# Interface edits in a minibinder against a DUF2188 protein

The target was a DUF2188 domain-containing protein from Actinomycetes, possibly one domain of a longer chain. Its site comprised a helix, neighbouring strands and loops, with aromatic side chains set among charged ones.

Target sequence: MSANHFQILANSEAWVVTLSGKHLATCRSRAEAYDIACKKAEELGSGEIFVHDATGELEFRENIHTPRREDR

Starting minibinder, 93 residues: SESREARYLKFLAEGMSEEEARREAKVEEIIGKTLPIARFIWENREKLGIEDLSKAELIEIVEPIVRKVFPNEGLSEQEIKFIVRVTVRKARQ

Structure prediction before any mutation:
Amino acid sequence: MSANHFQILANSEAWVVTLSGKHLATCRSRAEAYDIACKKAEELGSGEIFVHDATGELEFRENIHTPRREDR
Amino acid sequence: SESREARYLKFLAEGMSEEEARREAKVEEIIGKTLPIARFIWENREKLGIEDLSKAELIEIVEPIVRKVFPNEGLSEQEIKFIVRVTVRKARQ
């Protein structure tokens, strides 16, 4: 089963974050959108973040995997 | 690399507001200027004595460089995080 997939996409006036097709946030900046996706991926334990540029082309992708599942 | 004005005009043409286009153009320009520095460090890591450089370690090197080189750009912590992570990812490609 693949990791949680986050899309960060420009939408004319905003940056939209989706998680597996579901709207997660609408942000004024891509940096904010990226931070939200990172934090959610860490909360879920893993995620892959697809960061697009303003034209909609994929700029990079990043895997987030949190190692902290221990109580210590 | 592409100028801040050129990036701004491109973003406007794609439907961004003037304020958003200026903000995004600034971030993208800083990434473009930081990338050669990060790429040099990555590609020359053996000569620099850091041959087993991890992604996290490169982030730790690049972040202070961004803060020192662009101290008056008004970068938020979210912007610095984004700039550094994108730069490091691109540098290692």

All structures and binding effects were computed with a model, and none was measured. Each variant was compared with its parent, the best design up to that point, and edited positions always belong to the binder.

## 1. E79M

E79, in helix 4, only grazed target A31. The methionine variant was a poorer predicted binder and was discarded. It could not be placed reliably on the target, which the glutamate's slight contact does not explain.

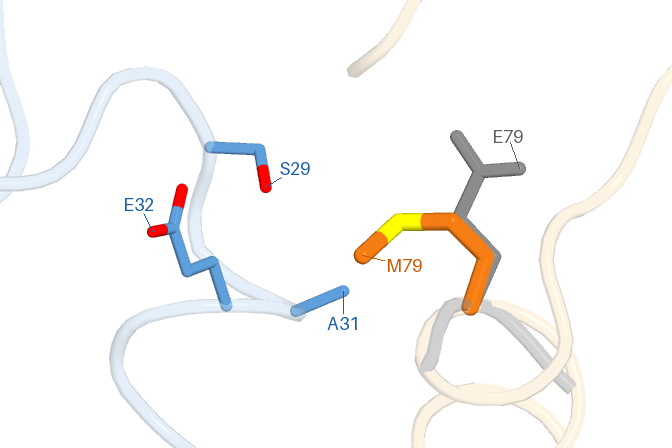
E79M overlaid on the parent's pose near target S29, A31 and E32, with the old side chain gray, the new one orange and target residues blue. Throughout, dashed lines are the polar contacts of just the one model drawn; some don't hold up in repeat predictions, and the text doesn't count them.

## 2. E24D+F82D

E24 in helix 2 formed a salt bridge with target R30, while F82 in helix 4 lay against target A31, Y34 and F60. Predicted affinity decreased with the paired aspartates, and no dependable binding mode emerged. Putting a charge against a hydrophobic patch was probably costly, although the shortened side chain at 24 may have contributed.

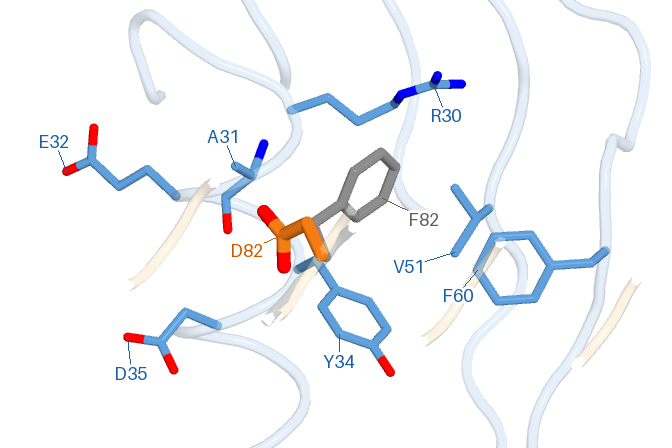
F82D overlaid on the parent's pose, with target residues including A31, Y34 and F60.

## 3. Q78P

Q78 in helix 4 touched target E32 and D35, hydrogen bonding to the latter. Proline gave a far better predicted binder, which became the parent. The hydrogen bond disappeared, but the ring met target A31 as well as E32 and D35. Proline often suits the beginning of a helix, and may have stiffened the backbone while supplying a compact nonpolar surface.

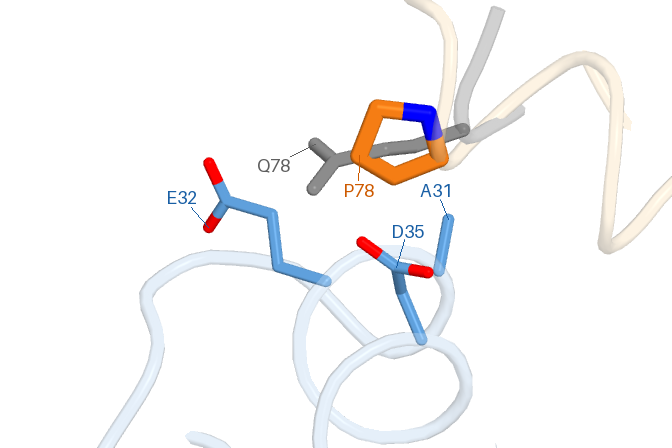
Q78P beside target A31, E32 and D35.

## 4. F82K

Lysine replaced the helix 4 phenylalanine that rested on target A31, Y34 and F60. This edit was expected to reduce affinity sharply, and the model found no convincing complex. The patch probably needs a broad hydrophobic partner, since burying lysine would strip water from its charge with little compensation.

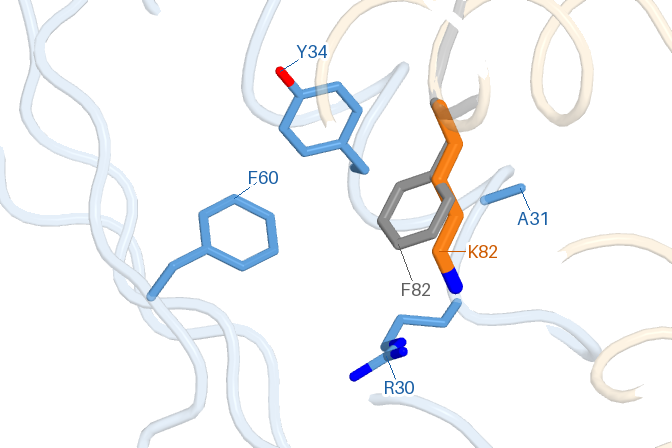
F82K overlaid on the parent's pose, with target R30, A31, Y34 and F60.

## 5. V86S

V86, a helical turn beyond binder F82, sat against target F60. The serine variant outperformed the parent in silico and was carried forward. S86 only brushed F60; elsewhere, binder E20 reached target E13, and binder R89 lost its hydrogen bond to the backbone of target R61. These contacts offer no clear reason for the gain.

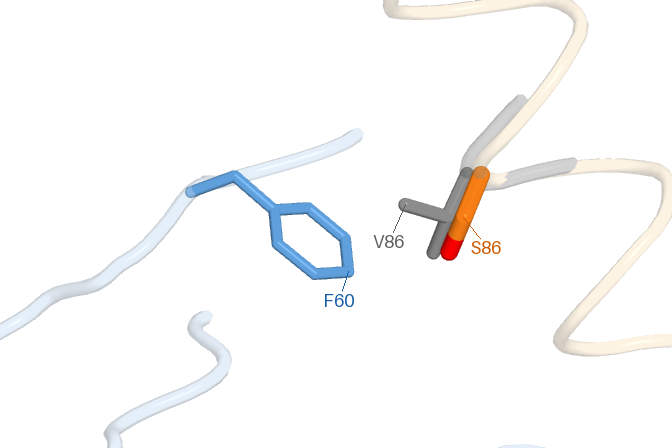
V86S next to target F60.

## 6. R23Q+K81F

R23 in helix 2 lay near the similarly charged target R28. K81 in helix 4 contacted target Y34 and formed a salt bridge with D35. Predicted affinity decreased steeply when both were replaced. The binder adopted a different pose, with Q23 hydrogen bonded to target E57 and F81 against target R30, A31, Y34 and F60. The new ring may have competed for the patch used by binder F82, but neither edit was tested alone.

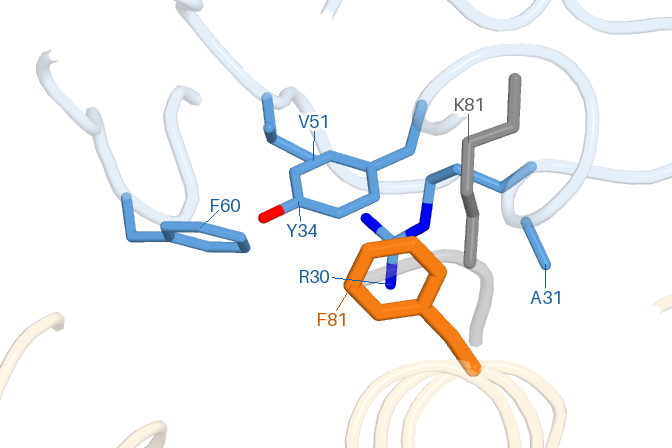
K81F with the parent overlaid on the new pose, showing target R30, A31, Y34, V51 and F60.

## 7. R85I

In the parent, R85 of helix 4 lay along target Y34 and paired with the charge of target E42. The isoleucine variant was a much poorer predicted binder. I85 touched target Y34, F60 and E62, but the salt bridge was gone and contacts shifted elsewhere. Added nonpolar contact apparently could not replace a polar tip in these acidic surroundings.

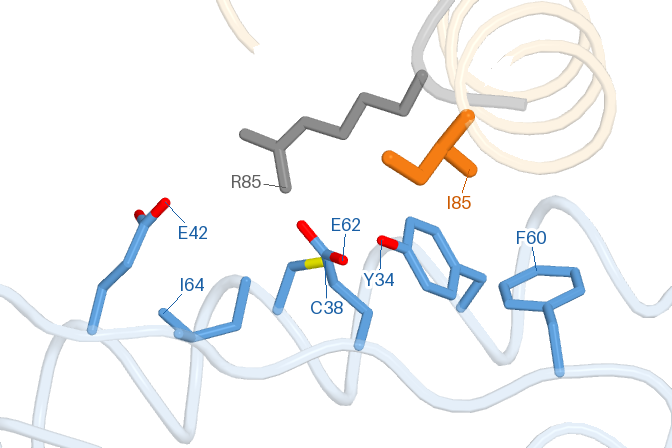
R85I among target residues including Y34, E42, F60 and E62.

## 8. K55M

K55 reached from helix 3 to form a salt bridge with target E62. With methionine there, the design underperformed markedly in silico. M55 made no lasting contact with the target. Because methionine is similar in length but neutral, the result suggests that the positive charge mattered.

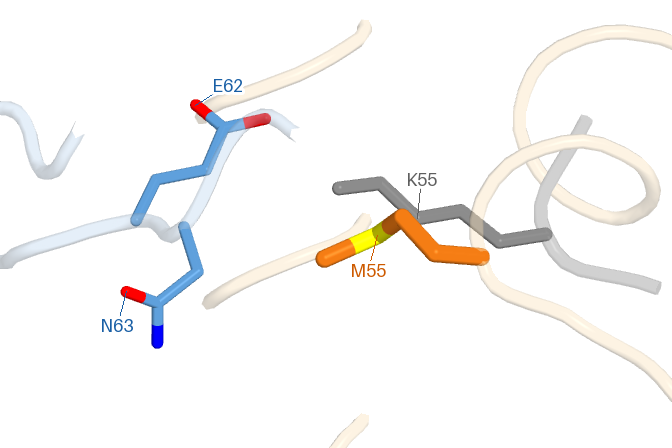
K55M near target E62 and N63.

## 9. E14D

E14 in helix 1 touched the target loop residue T55. Shortening it to aspartate left predicted affinity essentially unchanged, and the parent was retained. D14 kept both the charge and the T55 contact, while binder E20 parted from target E13 at no evident cost.

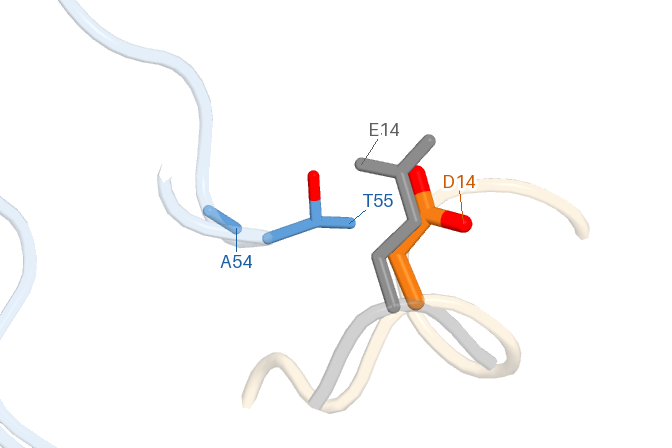
E14D beside target A54 and T55.

## 10. E20I+R85I

E20 in helix 2 contacted target E13, and binder R85 engaged target Y34 and E42. Together, the isoleucines were expected to reduce affinity greatly. I20 still met E13, whereas I85 again traded the salt bridge for contact with target F60 and E62, and binder P78 left target A31 and E32. R85I alone had produced a large loss, so the effect of E20I remained unresolved.

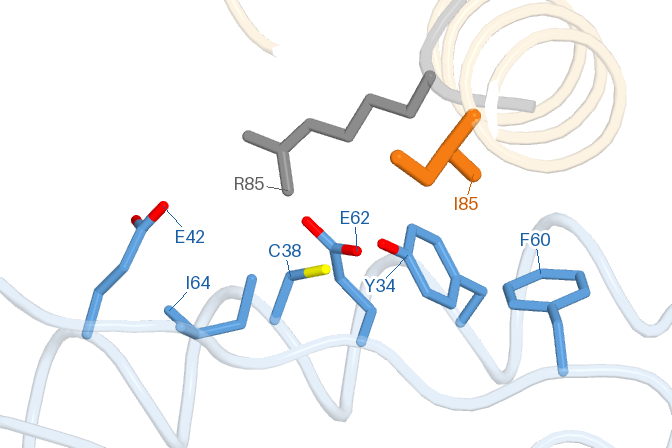
R85I in the double variant, with target residues including Y34, E42, F60 and E62.

## 11. M16F+R89V

M16, in the loop after helix 1, touched target A54, and R89 in helix 4 leaned on target F60. Predicted affinity increased, and both edits passed into the parent. F16 spanned target W15 and A54, while V89 met target F60 and E62. Binder F11 and E14 also reached A54, and binder E24 exchanged its salt bridge with target R30 for a hydrogen bond to W15. Better nonpolar packing at either edited position could have been responsible.

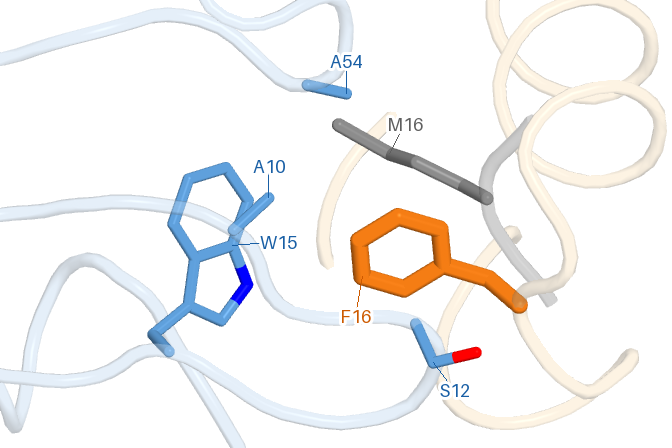
M16F with target A10, S12, W15 and A54.

## 12. E24S

E24 in helix 2 now rested against target W15, hydrogen bonding to it and to the backbone of target R30. The serine variant performed about as well as the parent in silico and was not adopted. S24 had no persistent target partner, but binder F16 and E20 gained packing against target E13 and R28, respectively, perhaps offsetting the loss.

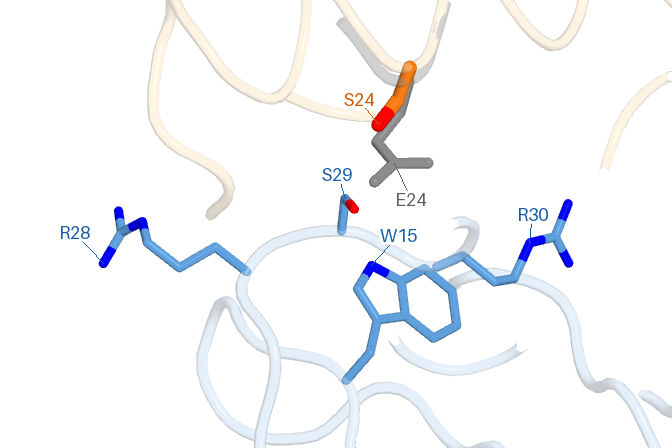
E24S near target W15, R28, S29 and R30.

## 13. K90L

K90 in helix 4 lay across target E59 and F60, forming a salt bridge with the former. Leucine gave a comparable predicted binder, so lysine stayed. L90 retained only the F60 contact, suggesting that this salt bridge added little or that leucine's packing made up for it.

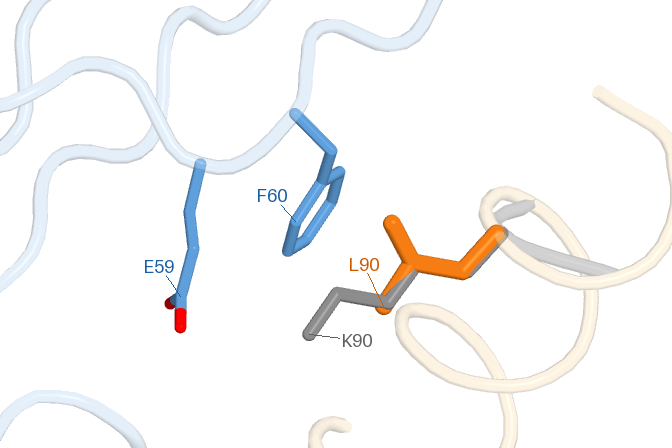
K90L beside target E59 and F60.

## 14. R85D

In this parent, binder R85 still touched target Y34, but its salt bridge ran to target E62. Reversing the charge was expected to reduce affinity. D85 kept contact with Y34 and hydrogen bonded to it, yet sat close to the negative E62, and binder K81 lost its salt bridge with target D35. As with isoleucine, the missing positive charge was a likely cause.

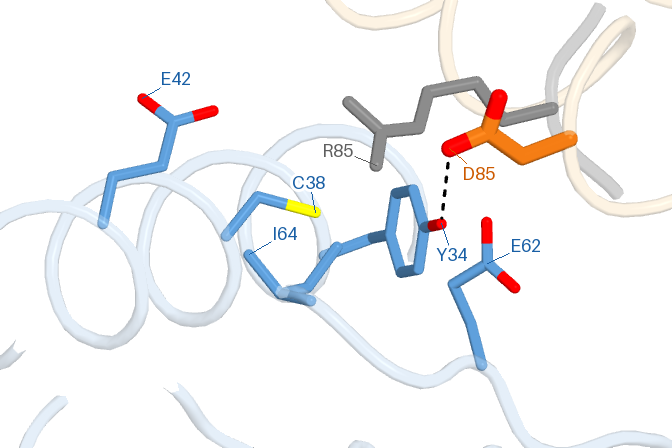
R85D among target residues including Y34, E42 and E62.

## 15. E14K

Binder E14 by now contacted both A54 and T55 in the target loop. Lysine made no appreciable difference to predicted affinity and was not kept. K14 merely skimmed target S12, A54 and T55, and binder E28 lost its salt bridge with target R30. Position 14 therefore appeared to tolerate either charge.

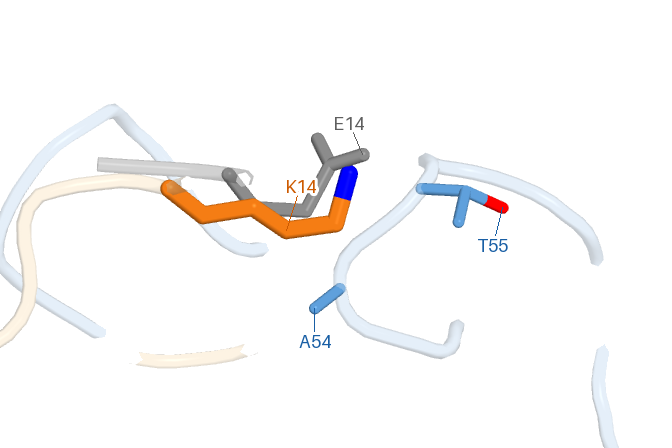
E14K near target A54 and T55.

## 16. P78Q+F82R

In helix 4, P78 met target A31 and D35, while F82 nestled among target R30, A31, Y34, V51 and F60. The double variant underperformed severely in silico, with no reliable placement on the target. Both edits plausibly contributed, since one undid the favourable proline and the other again brought a charge to the hydrophobic patch.

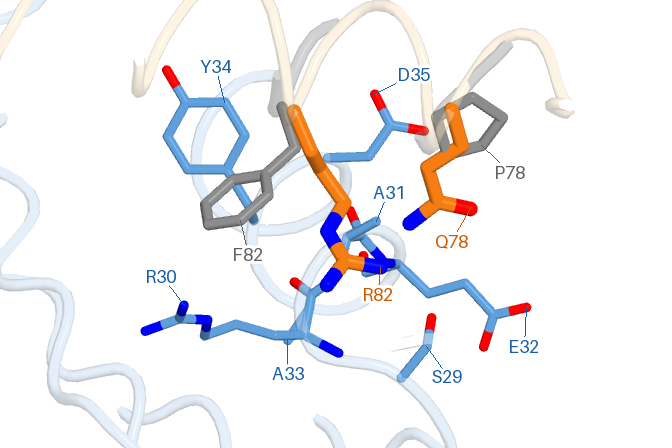
P78Q+F82R overlaid on the parent's pose, with target residues S29 through D35.

## 17. V89R

This edit restored the original arginine in helix 4, where V89 contacted target F60 and E62. Predicted affinity decreased substantially. R89 touched only F60, and binder P78 lost contact with target A31. With binder F16 unchanged, the reversal showed that valine mattered in this background, possibly because its compact side chain let the helix seat more closely.

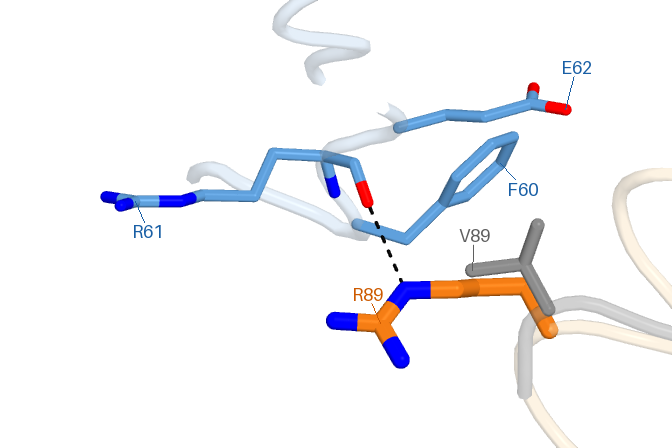
V89R beside target F60, R61 and E62.

## What the predictions favoured

The best design was variant 11, carrying M16F+Q78P+V86S+R89V. It was a far better predicted binder than the starting design, and its interface was modelled with confidence.

Final sequence: SESREARYLKFLAEGFSEEEARREAKVEEIIGKTLPIARFIWENREKLGIEDLSKAELIEIVEPIVRKVFPNEGLSEPEIKFIVRSTVVKARQ

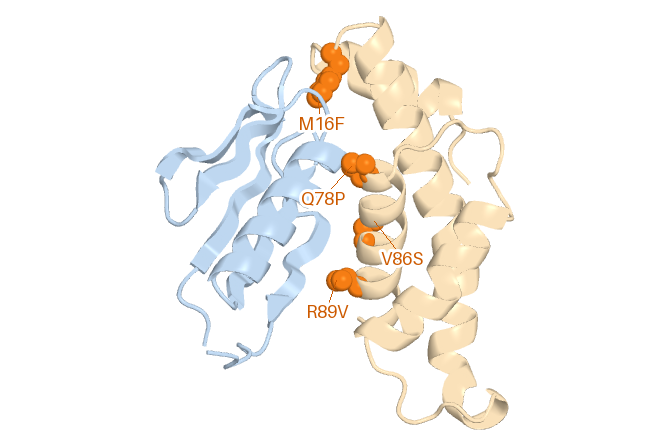
The final complex, with the target pale blue, the binder pale orange and side chains that differ from the start as orange spheres.

The predictions favoured an interface centred on binder helix 4, with phenylalanine at 82 covering target A31, Y34 and F60. Around it, they preferred proline at 78 against the target helix, and a small serine at 86 and compact valine at 89 beside F60. Positive side chains at 55 and 85 suited the acidic edge around target E62. Phenylalanine at 16, facing target W15, and lysine at 81, facing target D35, also belonged to the best design, although neither contribution was isolated.

Binder positions 14, 24 and 90 tolerated the replacements tried, so not every modelled polar contact was essential. The predictions argued against placing a charge at 82, removing the positive charge at 55 or 85, returning arginine to 89, or putting methionine at 79.